# Substitutions in a nanobody against a Paenibacillus DUF1934 protein

The target is a DUF1934 domain-containing protein from Paenibacillus.

Target sequence: MTDKASVRLVLSSDIEGEKQEHHFHGEWYRKGRTIYVRYSEMDEEAGETRTLIRWRDGELHIARRGLVDSEQTFVAGVRRTGRYASPFVQFQMETDTEWLWMQCGDWRTKDELGEGGFPPTGDEAGPSDGELLPELPMLLEWHYKMYVDDELTGQFKIKLQAERS

Starting nanobody, numbered sequentially rather than by an antibody scheme: EVQLVESGGGLVQPGGSLRLSCAASGSISSFDASAWYRQAPGKGRELVAGISFVGITNYADSVKGRFTISRDNAKNTLYLQMNSLRPEDTAVYYCAFLEEDDFGVRQKLYWGQGTLVTVSS

Here is the predicted structure of the unmutated complex.
């Protein structure tokens, strides 16, 4: 069992029907029951952006540091406060997570795929059998709505895949 | 790539008004935030006004109540309405766009070439 690995990452998004896919590299590691994905990207004008993704007990937390600093937390069926800060503007937003699902090797959130072939919600993400540990490859998927000052500003369907490089 | 073209600068008397425009060649809906900066002779570049994709604005104290930042998504254009202009507003004005991809994997910053505003009697 490996506690960390270099990974190839694919991030797929569908924002109001507009689809994008990004391929990049990072690290995947596990500390106890917590899974981390870490990556950074460099841009000539904006500089370095560092991202840390943390999964623990059905909570997904994403922090970015760079020209834009941001934090977002996702819990299935729960509305959580996040923040965005750039040199231009700063504001708080809320994410209302419709569902959240992860599979990591044979480890997965409880309950099988829901109707329509989509993964089940992440609200049953918890310990599997005590000896089954998360392994690569990883598939993480979540859907949420974003609000600023109680006004809906966007709807997001995000998938992140990680596999050993 | 995104290219930014400013226009609307010129010579104006104190108390006058100008409207700056910044046309973007790419989709403006993919930008998290946009801003106007200015650089006076012998000084560093400073923020004048910023606006987020959700419409939240930020202004330098020196321009509050006189300047208004806005976006026109249909024209893919950023504006700065400058009223009650003063000699200390004399500067080269730059637009800036901050793009994040859908999930902030990459952050990109774009600058325009600048447009000169001179406030002089």
């Amino acid at each position: 069992m490996t506690d960390k690995a270099s990974v190839r990452l694919v991030l797929s998004s569908d924002i109001e029907g507009e689809k994008q896919e990004h391929h990049f590299h990072g690290e995947w590691y596990r500390k106890g029951r917590t899974i981390y994905v870490r990556y950074s990207e460099m841009d000539e004008e904006a500089g370095e952006t560092r991202t840390l993704i943390r999964w623990r007990d059905g909570e997904l937390h994403i922090a970015r540091r760079g020209l834009v600093d941001s934090e977002q937390t996702f819990v299935a069926g729960v509305r959580r406060t996040g923040r965005y800060a750039s040199p231009f503007v700063q504001f708080q937003m809320e994410t209302d997570t419709e569902w959240l699902w992860m599979q990591c090797g044979d480890w997965r959130t409880k309950d099988e795929l829901g109707e329509g072939g989509f993964p089940p919600t992440g609200d049953e993400a918890g310990p599997s059998d005590g000896e089954l540990l998360p392994e690569l490859p990883m598939l993480l998927e979540w859907h949420y709505k974003m609000y600023v000052d109680d006004e809906l500003t966007g709807q997001f369907k995000i998938k992140l895949q990680a596999e050993r490089s | 790539e995104v290219q930014l073209v400013e226009s609307g600068g010129g010579l104006v008397q104190p108390g006058g008004s100008l409207r700056l425009s910044c046309a973007a060649s790419g989709s403006i809906s993919s930008f998290d935030a946009s801003a106007w900066y200015r650089q006076a002779p012998g000084k560093g570049r400073e923020l004048v006004a910023g606006i987020s994709f959700v419409g939240i604005t930020n202004y330098a104290d020196s321009v509050k109540g006189r300047f208004t930042i806005s976006r026109d998504n249909a024209k893919n254009t950023l504006y700065l309405q400058m009223n009650s202009l003063r000699p200390e507003d004399t500067a080269v004005y730059y637009c800036a766009f901050l793009e994040e991809d859908d999930f902030g994997v990459r952050q990109k910053l774009y600058w325009g070439q600048g447009t000169l505003v001179t406030v002089s009697s």

All structures and binding outcomes here are computed predictions, not measurements.

## Candidate 1: D101E and L109W

In the binder's CDR3 loop, D101 touches target H22, while L109 rests against target E45, A46 and L67. Enlarging both is predicted to weaken binding greatly relative to the starting design, the current lead. No reliable binding pose emerges, so contacts cannot explain the loss.

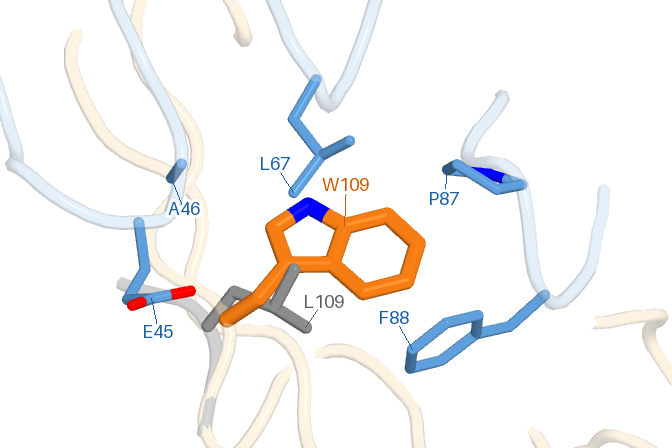
L109W, overlaid on the earlier pose near target E45, L67 and F88, with the old side chain gray, the new one orange and target residues blue. These views use one predicted model apiece and draw its polar contacts as dashes; the text counts only contacts that most of the models share.

## Candidate 2: L98F and Q107M

CDR3 residue L98 contacts target L67, V68 and F88. Binder Q107 hydrogen-bonds to target T49 and the backbone of L67 and V68. Predicted binding is sharply reduced. The candidate cannot be placed with confidence, so crowding by phenylalanine and the loss of glutamine's bonds are only possible causes.

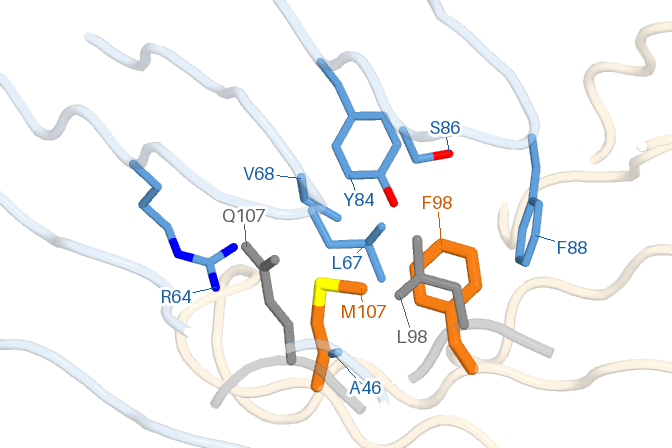
Q107M and L98F near target R64, L67, V68 and F88.

## Candidate 3: F103Q, G104P and R106G

In CDR3, F103 sits in a hydrophobic pocket of target L11, I62, W142, Y144 and I158. Binder G104 makes little contact, and R106 forms a salt bridge with target E41. This candidate is predicted to bind more weakly.

Q103 hydrogen-bonds to target Y144, P104 reaches target L11 and I62, and G106 bonds to E41 through its backbone. These gains probably fail to repay the lost aromatic packing and charge pairing.

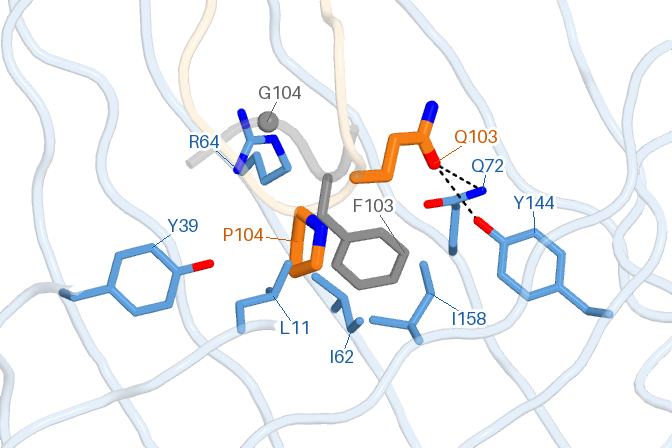
F103Q and G104P among target L11, Y39, I62, R64 and Y144.

## Candidate 4: G50S and R106G

G50, in CDR2, only grazes target F88, while binder R106 pairs with target E41. The candidate underperforms badly in silico. S50 gains a hydrogen bond to the F88 backbone, but the salt bridge disappears, as does the bond from binder D102 to target S13. Glycine may also loosen CDR3, although R106G is never tested alone.

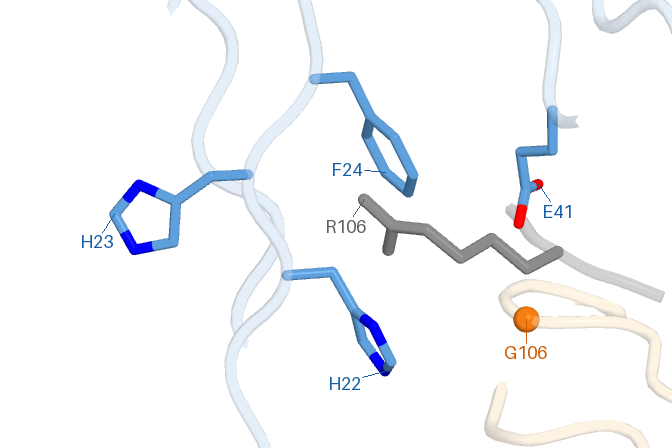
R106G beside target H22, F24 and E41.

## Candidate 5: S52T and Q107Y

CDR2 residue S52 lies against target V89 and F91, and binder Q107 bonds to target T49, L67 and V68. Together, the substitutions are predicted to weaken binding.

T52 keeps the same partners. Y107 lies against target T49, R64 and V68 without glutamine's hydrogen bonds, and binder V54, L98 and F103 lose some packing. The larger side chains may shift the overall fit.

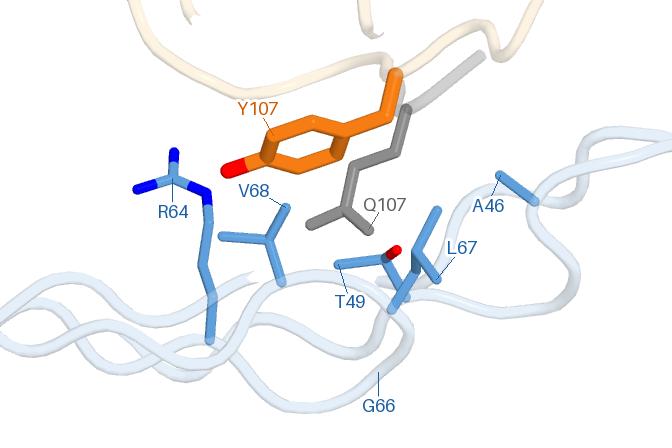
Q107Y near target T49, R64, L67 and V68.

## Candidate 6: I51R, F97P and F103L

Binder I51 (CDR2) and F97 (CDR3) merely brush target V89 and F88, respectively, whereas F103 occupies the hydrophobic pocket. Predicted binding is essentially unchanged, and the starting design remains the current lead.

R51 and P97 make little or no contact. L103 retains target L11 and I158, and its backbone bonds to target R64. New contacts from binder L47 to target F88, and from binder F53 and E100 to target Y84, may offset the emptier pocket.

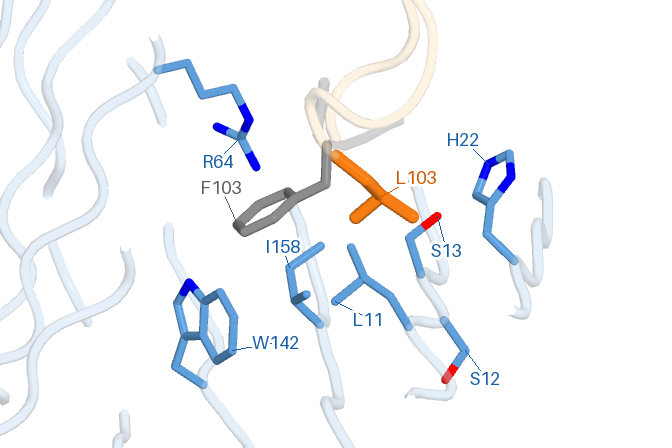
F103L among target L11, R64, W142 and I158.

## Candidate 7: A33D and D102S

A33, in CDR1, touches target F88. D102, in CDR3, hydrogen-bonds to target S13 and contacts I15 and Q20. This pair is predicted to strengthen binding, and both substitutions are carried forward.

D33 keeps the F88 contact and adds hydrogen bonds to target Y84 and S86, whose hydroxyls are natural partners for a carboxylate. S102 still bonds to S13. The new bonds plausibly explain the gain, but neither substitution is tested separately.

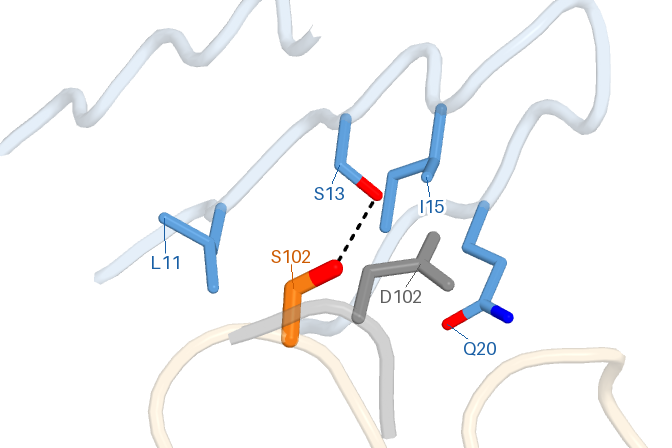
D102S beside target S13, I15 and Q20.

## Candidate 8: S34M, V54F and Q107F

S34 (CDR1) skims target F88, and V54 (CDR2) touches target F91, V148 and T153. Binder Q107 now bonds to target T49 and contacts V68. The candidate is predicted to bind more tightly and becomes the current lead.

M34 remains peripheral. F54 keeps valine's partners and reaches target M146, while binder F53 withdraws from that patch. F107 lies against target T49, R64 and V68. Broader nonpolar coverage is a likely benefit, but tyrosine had the same partners in candidate 5, so the ring at 107 cannot simply take the credit.

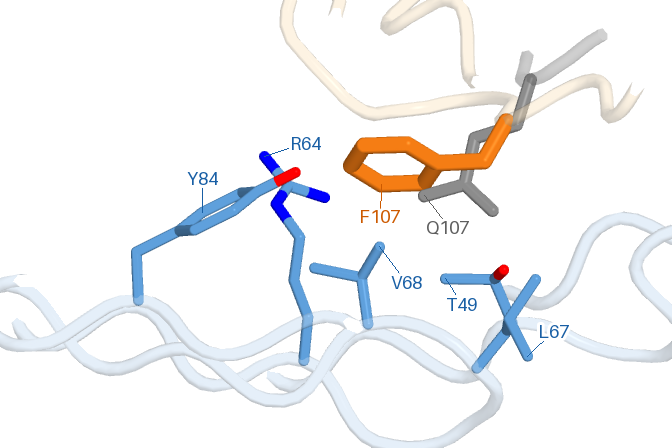
Q107F near target T49, R64 and V68.

## Candidate 9: A35S and S102P

In the current lead, CDR1 residue A35 touches target F88, and binder S102 now rests on target H22. Predicted binding is greatly reduced.

S35 still meets F88, but P102 moves to target I15 and F156. Binder S52 and F54 lose target F91, and binder F103 loses target L11. Proline's restricted backbone may reshape CDR3 and disturb how the nanobody sits.

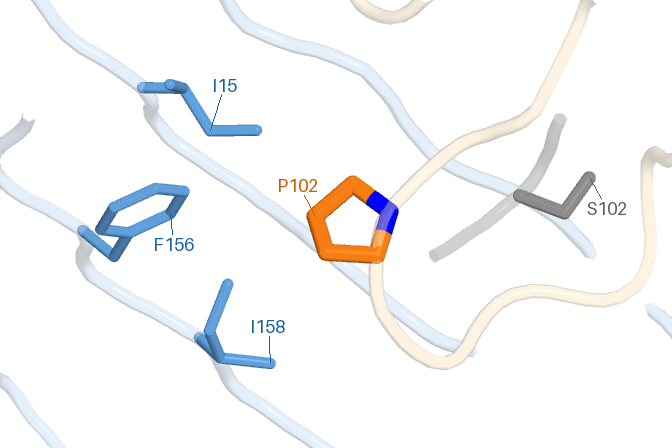
S102P near target I15, F156 and I158, with the old binder overlaid on the new pose.

## Candidate 10: F103L and F107E

Binder F103 contacts target L11, W142, Y144, F156 and I158, while binder F107 covers target T49, R64 and V68. Replacing both rings is predicted to weaken binding.

L103 gains target I62 but misses Y144 and F156. E107 recovers the original glutamine's hydrogen bonds but no longer lies against R64. Those bonds may not cover the cost of lost packing and a partly buried charge.

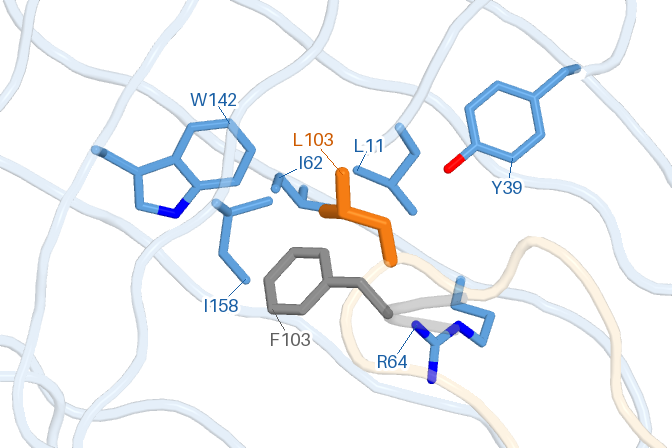
F103L among target L11, Y39, I62, W142 and I158, with the old binder overlaid on the new pose.

## Candidate 11: I56K and D101A

CDR2 residue I56 sits against target F91 and V148, while binder D101 now has no stable partner. The candidate underperforms the current lead in silico.

K56 forms a salt bridge with target D149 but gives up V148, and A101 stays unengaged. Binder D33 also loses target Y84, despite new CDR1 contacts elsewhere. Salt bridges often gain little in water, which may be why this trade does not pay.

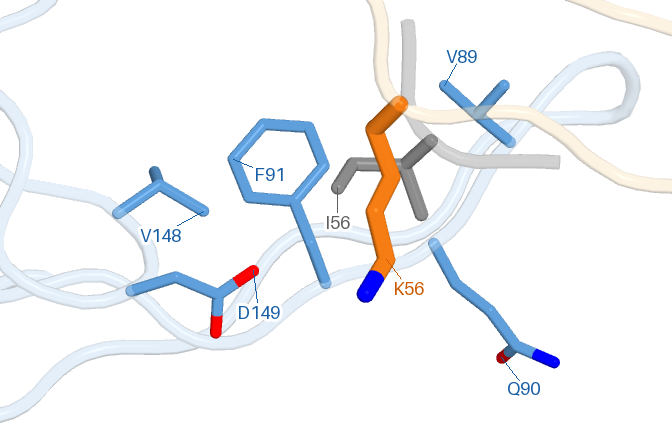
I56K near target F91, V148 and D149.

## Candidate 12: S102K and L109F

Binder S102 touches target H22, and binder L109 meets target E45, A46 and F88. With both enlarged, the nanobody is predicted to bind far more weakly.

K102 shifts to target I15. F109 gains a backbone hydrogen bond to target D43 but loses A46, and binder F103 and K108 lose target Y144 and D43, respectively. The added bulk may displace CDR3.

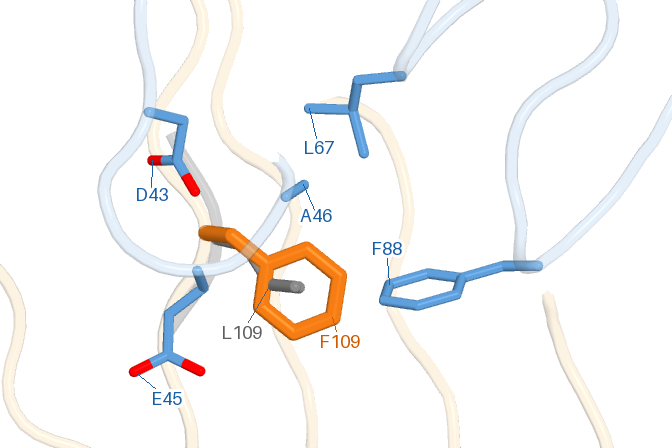
L109F beside target D43, E45, A46 and F88.

## Candidate 13: F54G, I56T and F103L

Binder F54 and I56 together cover target F91, M146, V148 and T153, while binder F103 fills the pocket. Shrinking all three is predicted to weaken binding severely.

G54 makes no lasting contact, T56 trades target V148 for V89, and L103 loses target Y144 and F156. Since F103L was tolerated in candidate 6, albeit in another background, the stripped CDR2 surface is the likelier cause.

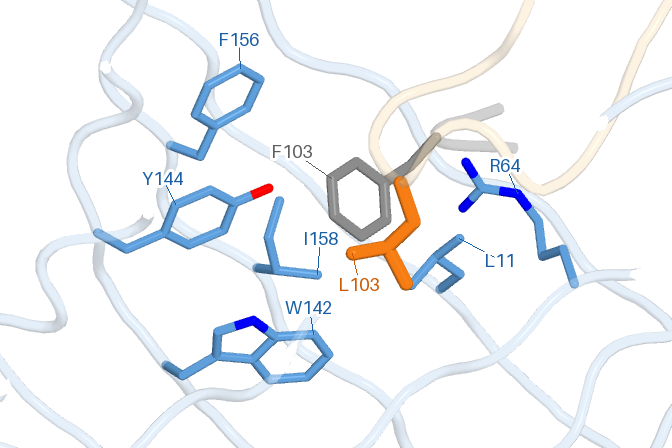
F103L among target L11, W142, Y144, F156 and I158.

## Candidate 14: F54L, F107L and L109I

Binder F54 covers the patch around target M146, F107 spans target T49, R64 and V68, and L109 touches target E45, A46 and F88. Predicted binding is markedly reduced.

On the target, L54 retains only F91 and T153, L107 keeps only T49, and I109 touches just L67. All three remain hydrophobic, which suggests that reach and shape matter too.

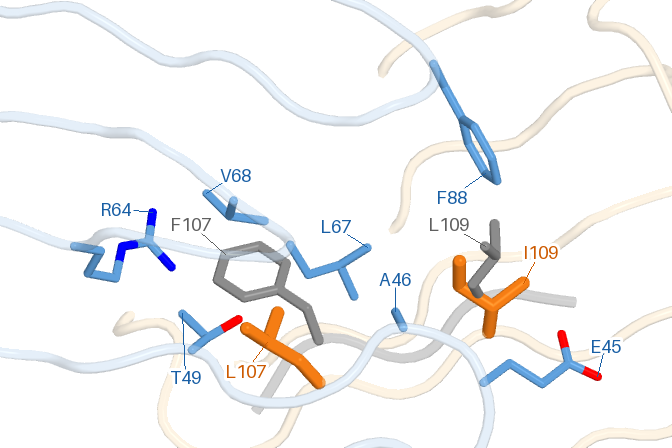
F107L and L109I near target E45, T49, R64, L67 and F88.

## Candidate 15: F103W, F107W and L109Y

Binder F103 occupies the pocket by target W142, F107 lies over target R64, and L109 sits by target E45 and F88. This bulkier candidate underperforms in silico by a wide margin.

Each new side chain keeps its predecessor's packing partners. W103 adds target I15 and I62 and bonds to Y144 instead of R64, while W107 and Y109 both add target L67. The contacts do not explain the loss, though strain from overfilling is possible.

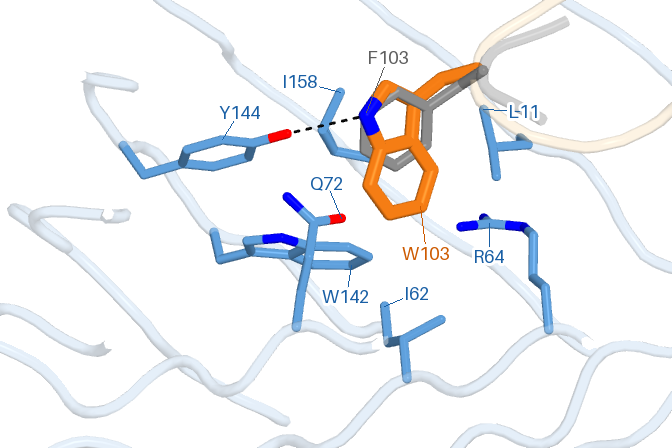
F103W among target L11, I62, W142, Y144 and I158.

## The final design

Candidate 8 is the best design overall. It carries A33D, S34M, V54F, D102S and Q107F, and is predicted to bind far more tightly than the starting nanobody, with a confidently modelled interface.

Final sequence: EVQLVESGGGLVQPGGSLRLSCAASGSISSFDDMAWYRQAPGKGRELVAGISFFGITNYADSVKGRFTISRDNAKNTLYLQMNSLRPEDTAVYYCAFLEEDSFGVRFKLYWGQGTLVTVSS

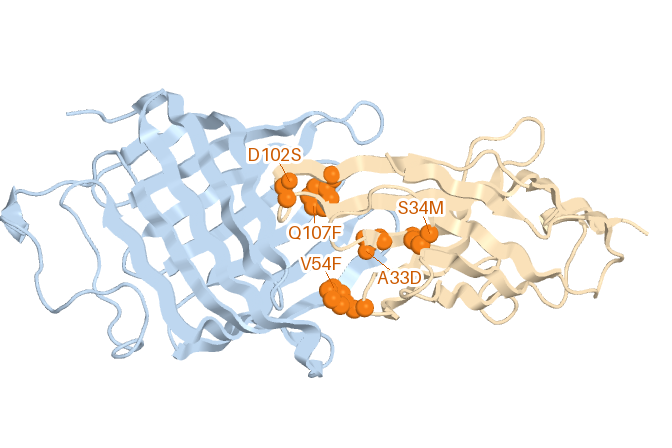
The final complex, with the target pale blue, the binder pale orange and substituted side chains as orange spheres.

## What this target wants from a binder

The predictions favor well-fitted nonpolar contacts with the target's strands. Binder F103 fills the pocket around target L11 and W142, binder F54 and I56 cover target F91 and V148, and binder F107 spans target T49, R64 and V68. Phenylalanine appears to suit 54, 103 and 107, although leucine at 103 is tolerated in one combination. The target's loop residue F88 is cradled by binder A35, Y37, A96, L98 and L109.

The favored polar contacts are binder D33 with target Y84 and S86, binder N58 with the target F88 backbone, and binder R106 with target E41.

Because substitutions come in groups, the warnings are inferences. The predictions disfavor shrinking 54, making 56 polar, removing arginine at 106, placing proline or lysine at 102, replacing leucine at 109 and loading CDR3 with larger rings. They favor preserving the fit across all these patches over simply adding contacts.